# Side-chain substitutions in a nanobody against a DUF551 protein

The target was a DUF551 domain-containing protein from *Aggregatibacter actinomycetemcomitans*.

Target sequence: MAKNNGWIKCSDRLPENWSEVLFAIKTSESESGWLIRTGSYFDDGLEFCSFDGVQFEGVTHWKPLPKPPIDYLL

Starting nanobody, numbered sequentially along the chain: EVQLVESGGGLVQPGRSLTLSCAASGSTISGLVMGWYRQAPGKQRELVAAIKRRSTYYADSVKGRFTISRDNAKNSIYLQMNSLRPEDTALYYCARILSFVYGLVYWGQGTQVTVSS

Modelled complex:
């Protein structure tokens, strides 16, 4: 099992510009305590945006976006 | 929903320049990831350039020759293509890009660029 389930603290390292990532925000509104979204990171505004263009504040963790499955292509 | 109309394609000689335009309607594009794709005959569609606000991205094959830009007042993006080569021949598509990795892209009908001597 990867350390911290593969999540990287934004305080430790931000993604590269234009990276597509999973990102996480702490919240009391879910059982896990986390809101998790997919989207992109842009370094000119230090911003995480979901793919539909919504900018999110308070992102504390991110991890690389998983690649799509390939088994139906084999 | 955003509608995208490309223009500015044509036949040009190698080494010449051409500017493509993309007018967007139905929604403001100023905060969106926009870009240009191209598809040469017999090849898969490939990303050429992308822009979000001031941040830009270019395919290695076009770096230093192509420039993407945005005009918010005209709700449009542009692709300035300098030092054109025959391998730049393709149908060029303006695109609204949601995800590169997952290929979530909406594009218009395209404009043909042909570079031949």
């Amino acid at each position: 099992m990867a350390k911290n389930n593969g999540w990287i603290k934004c305080s430790d390292r931000l993604p590269e510009n234009w990276s597509e990532v999973l990102f996480a925000i702490k919240t009391s509104e879910s059982e896990s305590g986390w809101l998790i979204r997919t989207g992109s990171y842009f370094d000119d505004g230090l911003e995480f945006c979901s793919f539909d263009g919504v900018q999110f504040e308070g992102v504390t963790h991110w991890k690389p976006l998983p690649k799509p499955p390939i088994d139906y292509l084999l | 929903e955003v509608q995208l109309v490309e223009s500015g394609g044509g036949l040009v000689q190698p080494g010449r320049s051409l500017t493509l335009s993309c007018a967007a309607s139905g929604s403001t594009i100023s905060g969106l990831v926009m870009g240009w794709y191209r598809q040469a005959p017999g090849k898969q569609r490939e990303l050429v350039a992308a822009i979000k606000r001031r941040s830009t991205y270019y395919a290695d094959s076009v770096k230093g020759r192509f420039t993407i830009s945005r005009d918010n007042a005209k709700n449009s993006i542009y692709l300035q293509m300098n030092s054109l080569r025959p391998e730049d021949t393709a149908l060029y598509y303006c695109a609204r890009i949601l995800s590169f990795v997952y290929g979530l892209v909406y594009w218009g009908q395209g404009t043909q660029v042909t570079v031949s001597s």

Every structure and binding outcome described here was computed, and none was measured experimentally.

## The CDR3 tip

The first candidate carried Y102E. Nanobody Tyr102 lay against target Phe51, Leu65 and Pro68 and hydrogen-bonded to the backbone of Pro66. Compared with the parent (the best design so far, here the starting nanobody), Y102E was predicted to reduce affinity. Glutamate could not be placed reliably, probably because a charged side chain was a poor substitute for a ring on this nonpolar patch.

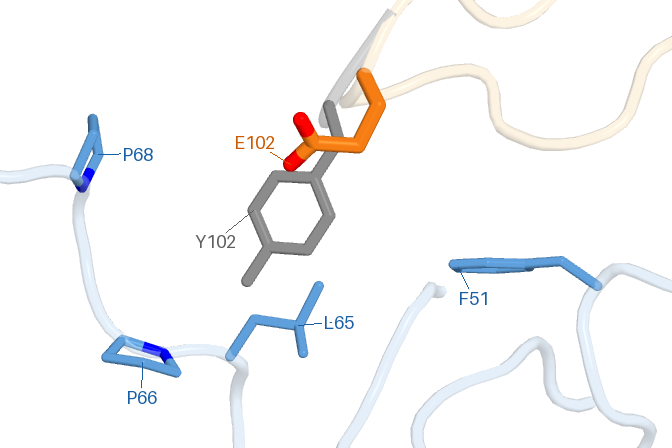
Y102E, with the old side chain in gray, the new one in orange, and target Phe51, Leu65, Pro66 and Pro68 in blue. Each close-up shows one of several predicted models, with close polar atoms joined by dashes; some don't hold up in repeat predictions, and the text doesn't count them.

V101W replaced a valine that touched target Glu20 and Leu65 and made a backbone hydrogen bond to Glu20. Applied to the parent, it disfavored modelled binding. No dependable arrangement emerged, suggesting that the indole was too bulky for the site.

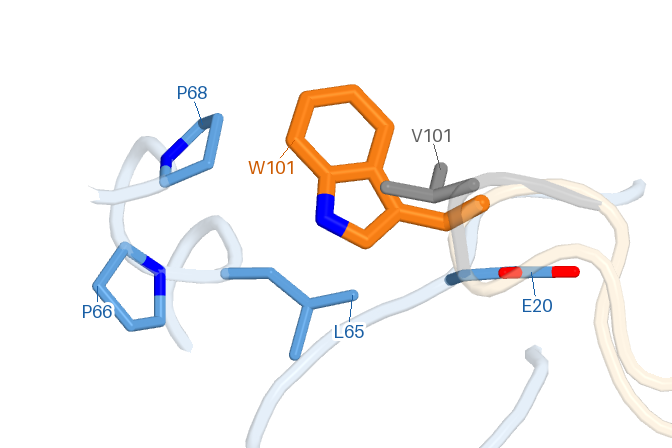
V101W beside target Glu20, Leu65, Pro66 and Pro68.

F100L changed a residue that rested against target Trp18 and Glu20, with its backbone hydrogen-bonded to the latter. In simulations, the variant was predicted to bind about as favorably as the parent. Leucine kept only the backbone bond, while nanobody Arg54 gained a salt bridge to target Asp44. The ring's packing may have been dispensable, or offset by that gain.

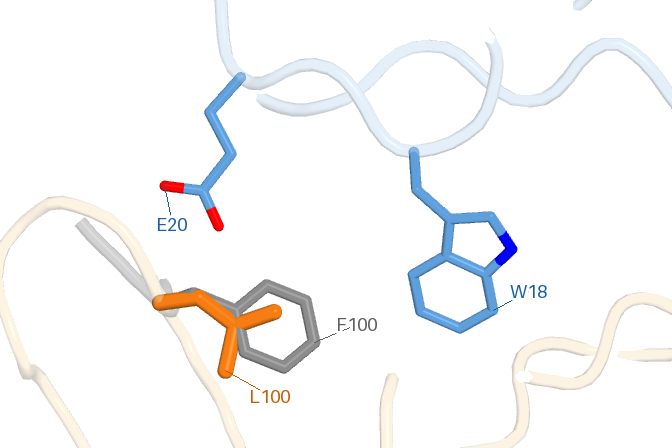
F100L with target Trp18 and Glu20.

## CDR2, target Trp18 and the acidic loop

R54K altered an arginine that only grazed target Asp44. The substitution was predicted to preserve affinity. Lysine was equally peripheral, which probably explained the tolerance. Elsewhere, nanobody Arg96 gained a hydrogen bond to the backbone of target Phe51.

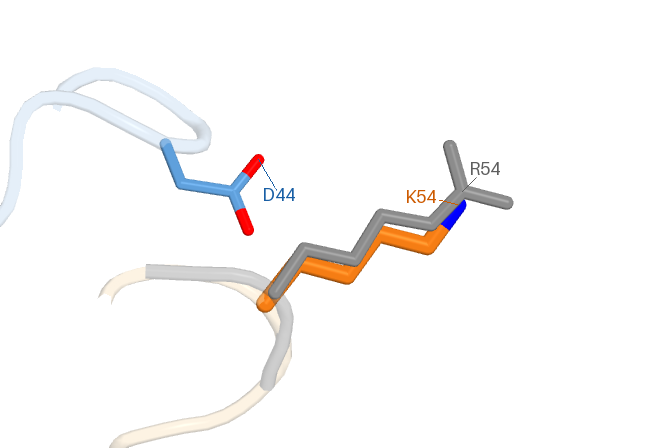
R54K near target Asp44.

R53K exchanged the arginine that formed a salt bridge with target Glu47. It was binding-neutral in the model. Lysine made the same bridge, consistent with its retained positive charge.

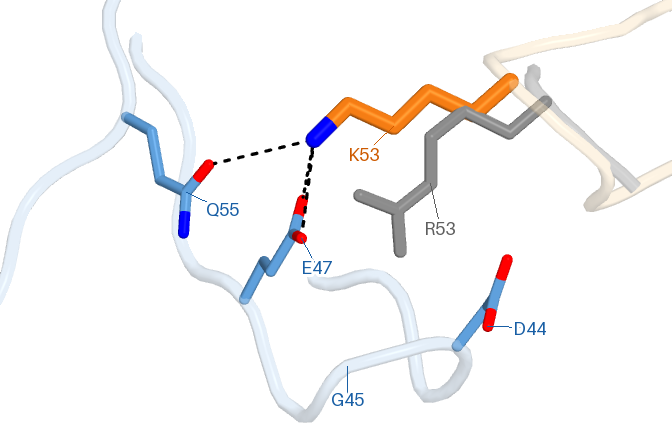
R53K with target Asp44, Gly45, Glu47 and Gln55.

A50I enlarged an alanine that sat against target Trp18. The variant was computed to bind less favorably than the parent. Its geometry was uncertain, but a space suited to a methyl group may not have admitted a branched side chain.

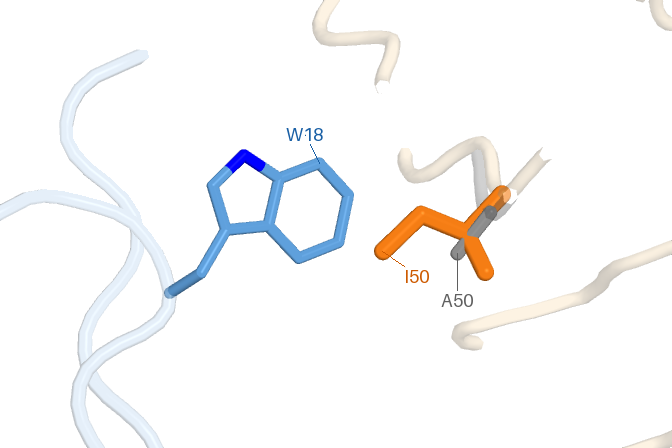
A50I next to target Trp18.

S55N, still made on the starting nanobody, replaced a serine that hydrogen-bonded to target Asn17 and Trp18 and leaned on the latter. It was predicted to enhance affinity, and this candidate became the parent. Asparagine kept those contacts, added hydrogen bonds to target Asp43 and Asp44, and nestled against Asp44. Its amide, both a donor and an acceptor, apparently spanned the gap between Asn17 and the acidic loop.

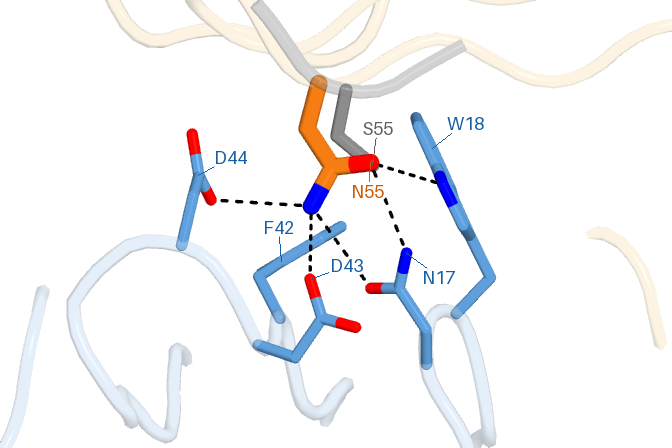
S55N among target Asn17, Trp18, Phe42, Asp43 and Asp44.

N55V put a nonpolar residue in place of the amide linking target Asn17, Trp18, Asp43 and Asp44. Applied to the new parent, it disfavored computed binding. Valine still touched Trp18 and Asp44, but the hydrogen bonds disappeared, as did the salt bridge from nanobody Lys52 to target Glu47. Packing alone seemed insufficient here.

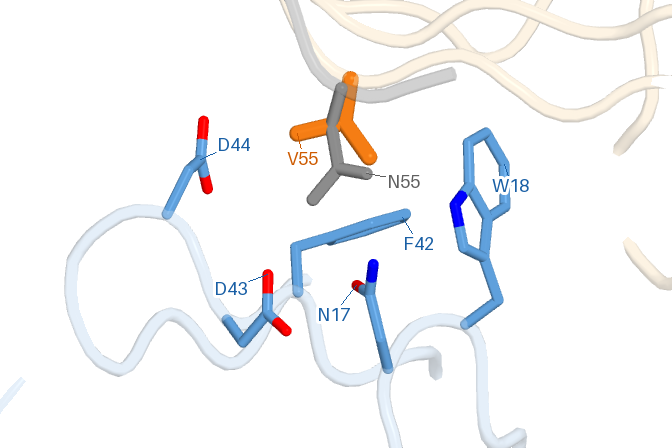
N55V with target Asn17, Trp18, Asp43 and Asp44.

R53A truncated the arginine paired with target Glu47. From simulations of the complex, the variant was expected to bind about as well as the parent. Alanine made no lasting target contact, and nanobody Asn55 lost its hydrogen bonds to target Trp18 and Asp43. Neither those bonds nor the salt bridge appeared essential.

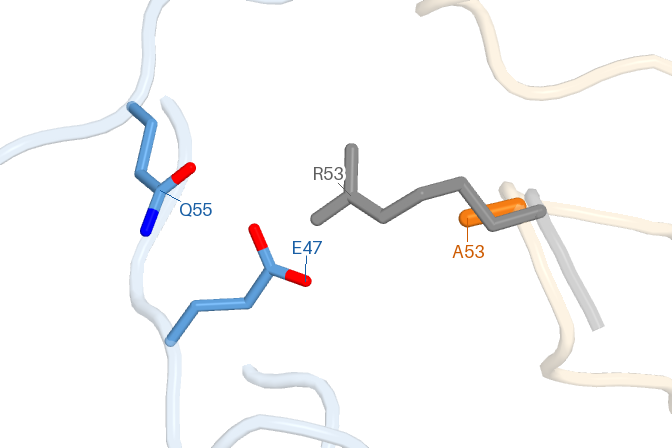
R53A near target Glu47 and Gln55.

## The CDR3 flank and the CDR2 face

L98I changed a leucine at the fringe of target Glu20 and Phe51. It was predicted to preserve affinity and was not retained. Isoleucine settled against Phe51 as nanobody Tyr102 lost that contact, and nanobody Lys52 traded its bridge to target Glu47 for contact with Cys49. These gains and losses may have cancelled.

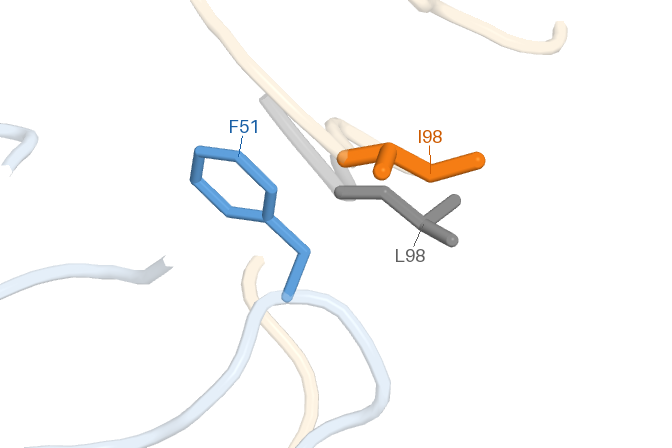
L98I beside target Phe51.

N55Y introduced an aromatic ring where asparagine bonded to target Asn17, Trp18, Asp43 and Asp44. It strongly disfavored modelled binding. Tyrosine had no trustworthy placement, and was probably too large and rigid for this polar site.

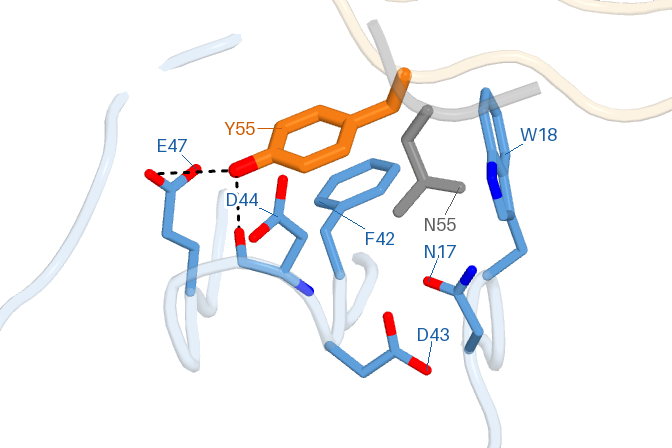
N55Y among target Asn17, Trp18, Asp43, Asp44 and Glu47.

R96N replaced an arginine in marginal contact with target Asp52. The variant was predicted to bind less favorably than the parent. Its pose was unresolved, and so slight a contact did not explain the result. Arginine may have supplied longer-range attraction or supported the shape of CDR3.

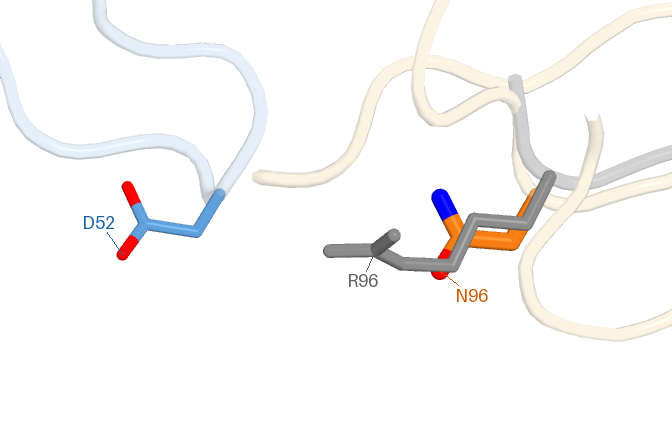
R96N near target Asp52.

N55Q added a methylene to the side chain bonded to target Asn17, Trp18, Asp43 and Asp44. It was predicted to reduce affinity. Glutamine kept most contacts but lost the hydrogen bond to Asp44, and nanobody Tyr57 no longer lay against target Trp18. The amide's exact reach therefore seemed to matter.

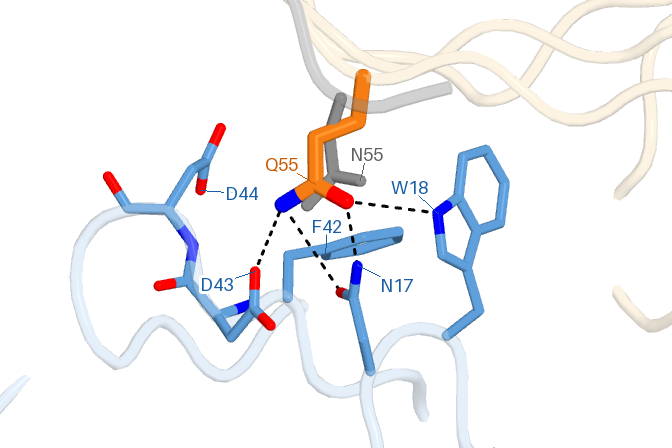
N55Q with target Asn17, Trp18, Asp43 and Asp44.

Y57K replaced the tyrosine that rested on target Trp18 in the parent. It favored computed binding and was carried forward with S55N. Lysine also lay against Trp18, so the contacts did not explain the gain. A cation may have suited the electron-rich indole or the generally acidic surface.

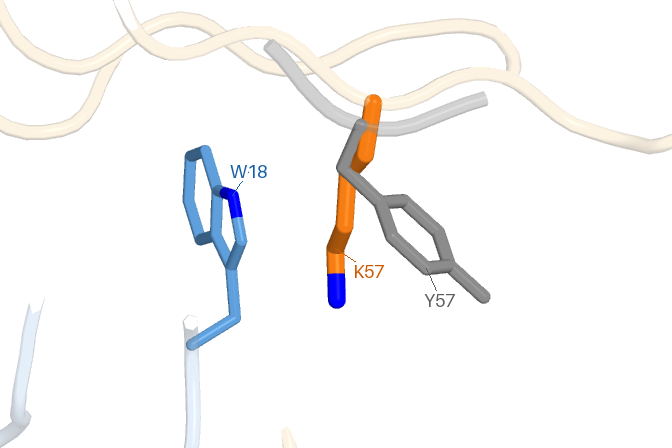
Y57K beside target Trp18.

R53P put proline in place of the arginine bridging to target Glu47. In simulations, the variant was computed to bind less favorably than the new parent. Proline made no stable target contact, nanobody Tyr102 lost target Phe51, and nanobody Lys52 gained contact with target Cys49. Because alanine had been tolerated here, proline's constraint on the backbone was a likelier cause than the missing charge.

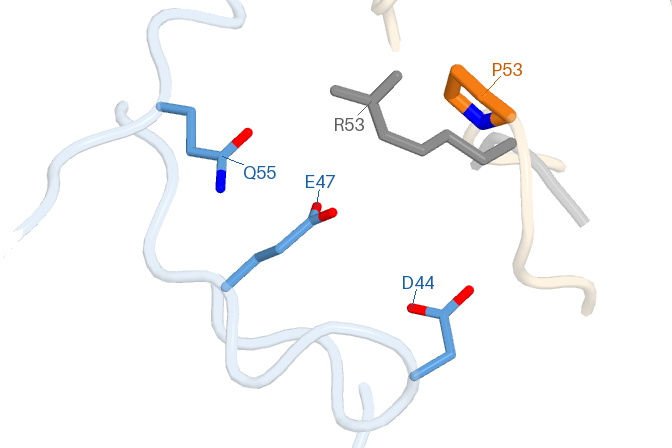
R53P with target Asp44, Glu47 and Gln55.

N55R placed a long cation where asparagine engaged target Asn17, Trp18, Asp43 and Asp44. It was predicted to reduce affinity sharply. Arginine formed salt bridges with target Asp44 and Glu47 and touched Phe42, but abandoned Asn17, Trp18 and Asp43. Nanobody Val33 lost target Phe42, while nanobody Lys52 left Trp18 and Glu47 for Cys49. The new charge pairs apparently could not repay the disruption around Trp18.

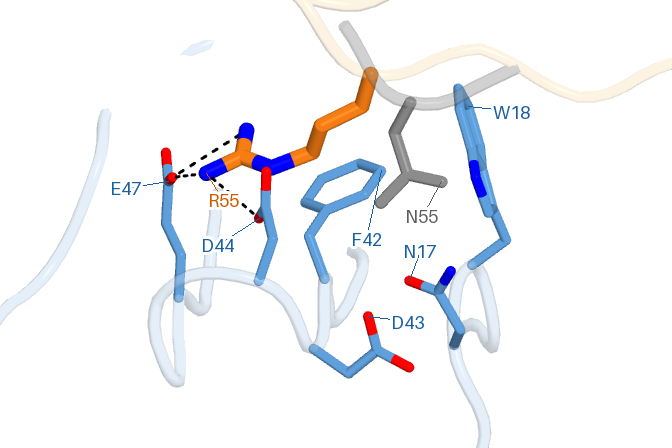
N55R among target Asn17, Trp18, Phe42, Asp43, Asp44 and Glu47.

S99W replaced a serine that hydrogen-bonded to target Glu20 and touched Phe51. Applied to the parent, it strongly disfavored modelled binding. Tryptophan could not be positioned with confidence. It removed the hydroxyl and probably crowded a close approach between CDR3 and the target.

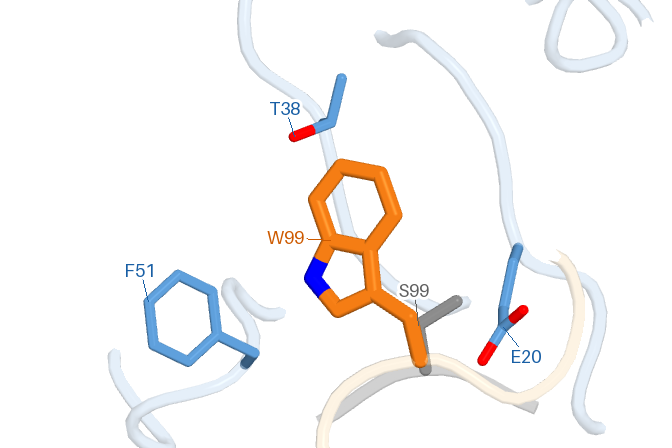
S99W with target Glu20, Thr38 and Phe51.

K52M changed a lysine that lay along target Trp18 and Phe42 and formed a salt bridge with Glu47. The variant was predicted to bind more favorably than the parent and was retained. Methionine kept the aromatic contacts and added target Cys49, while nanobody Arg53 gained a bridge to target Asp44. Nanobody Val33 lost Phe42, and Asn55 lost its hydrogen bonds to target Trp18 and Asp43. A flexible, uncharged side chain probably suited this largely nonpolar site well enough to outweigh those losses and the missing Glu47 bridge.

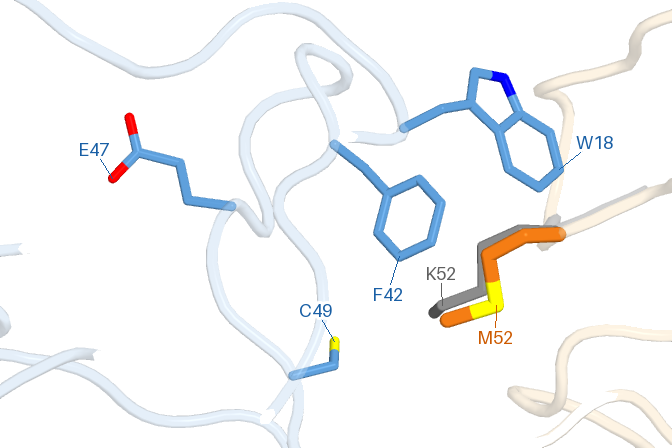
K52M with target Trp18, Phe42, Glu47 and Cys49.

## The whole interface

The best design combined K52M, S55N and Y57K, all in CDR2. It was predicted to bind far more favorably than the starting nanobody, with moderate confidence in the modelled interface.

Final sequence: EVQLVESGGGLVQPGRSLTLSCAASGSTISGLVMGWYRQAPGKQRELVAAIMRRNTKYADSVKGRFTISRDNAKNSIYLQMNSLRPEDTALYYCARILSFVYGLVYWGQGTQVTVSS

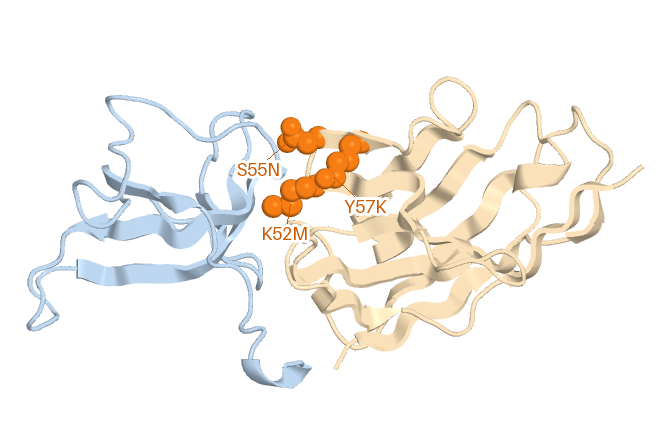
The final complex, with the target in pale blue, the nanobody in pale orange and the K52M, S55N and Y57K side chains as orange spheres.

The predictions favored a binder that surrounded target Trp18, here using Val33, Ala50, Met52, Asn55, Lys57 and Phe100. The preferred side chains were small at position 50, flexible and nonpolar at 52, and cationic rather than aromatic at 57. Position 55 did best with a short amide that hydrogen-bonded to both target Asn17 and Asp44. Serine, valine and glutamine fared worse there, and tyrosine and arginine much worse.

In CDR3, the predictions favored keeping compact Ser99 and Val101 against target Glu20, aromatic Tyr102 on the Leu65 and Pro68 patch, and arginine at 96, although each preference rested on a single alternative. Nanobody position 100 tolerated leucine, 54 tolerated lysine, and 53 accepted lysine or alanine.

The models argued against added bulk at nanobody positions 50, 99 and 101, anything longer than asparagine at 55, an acid at 102, and proline at 53. Despite the acidic surface, salt bridges alone were a poor guide to predicted affinity, and side chains that matched the local space and polarity appeared to matter more.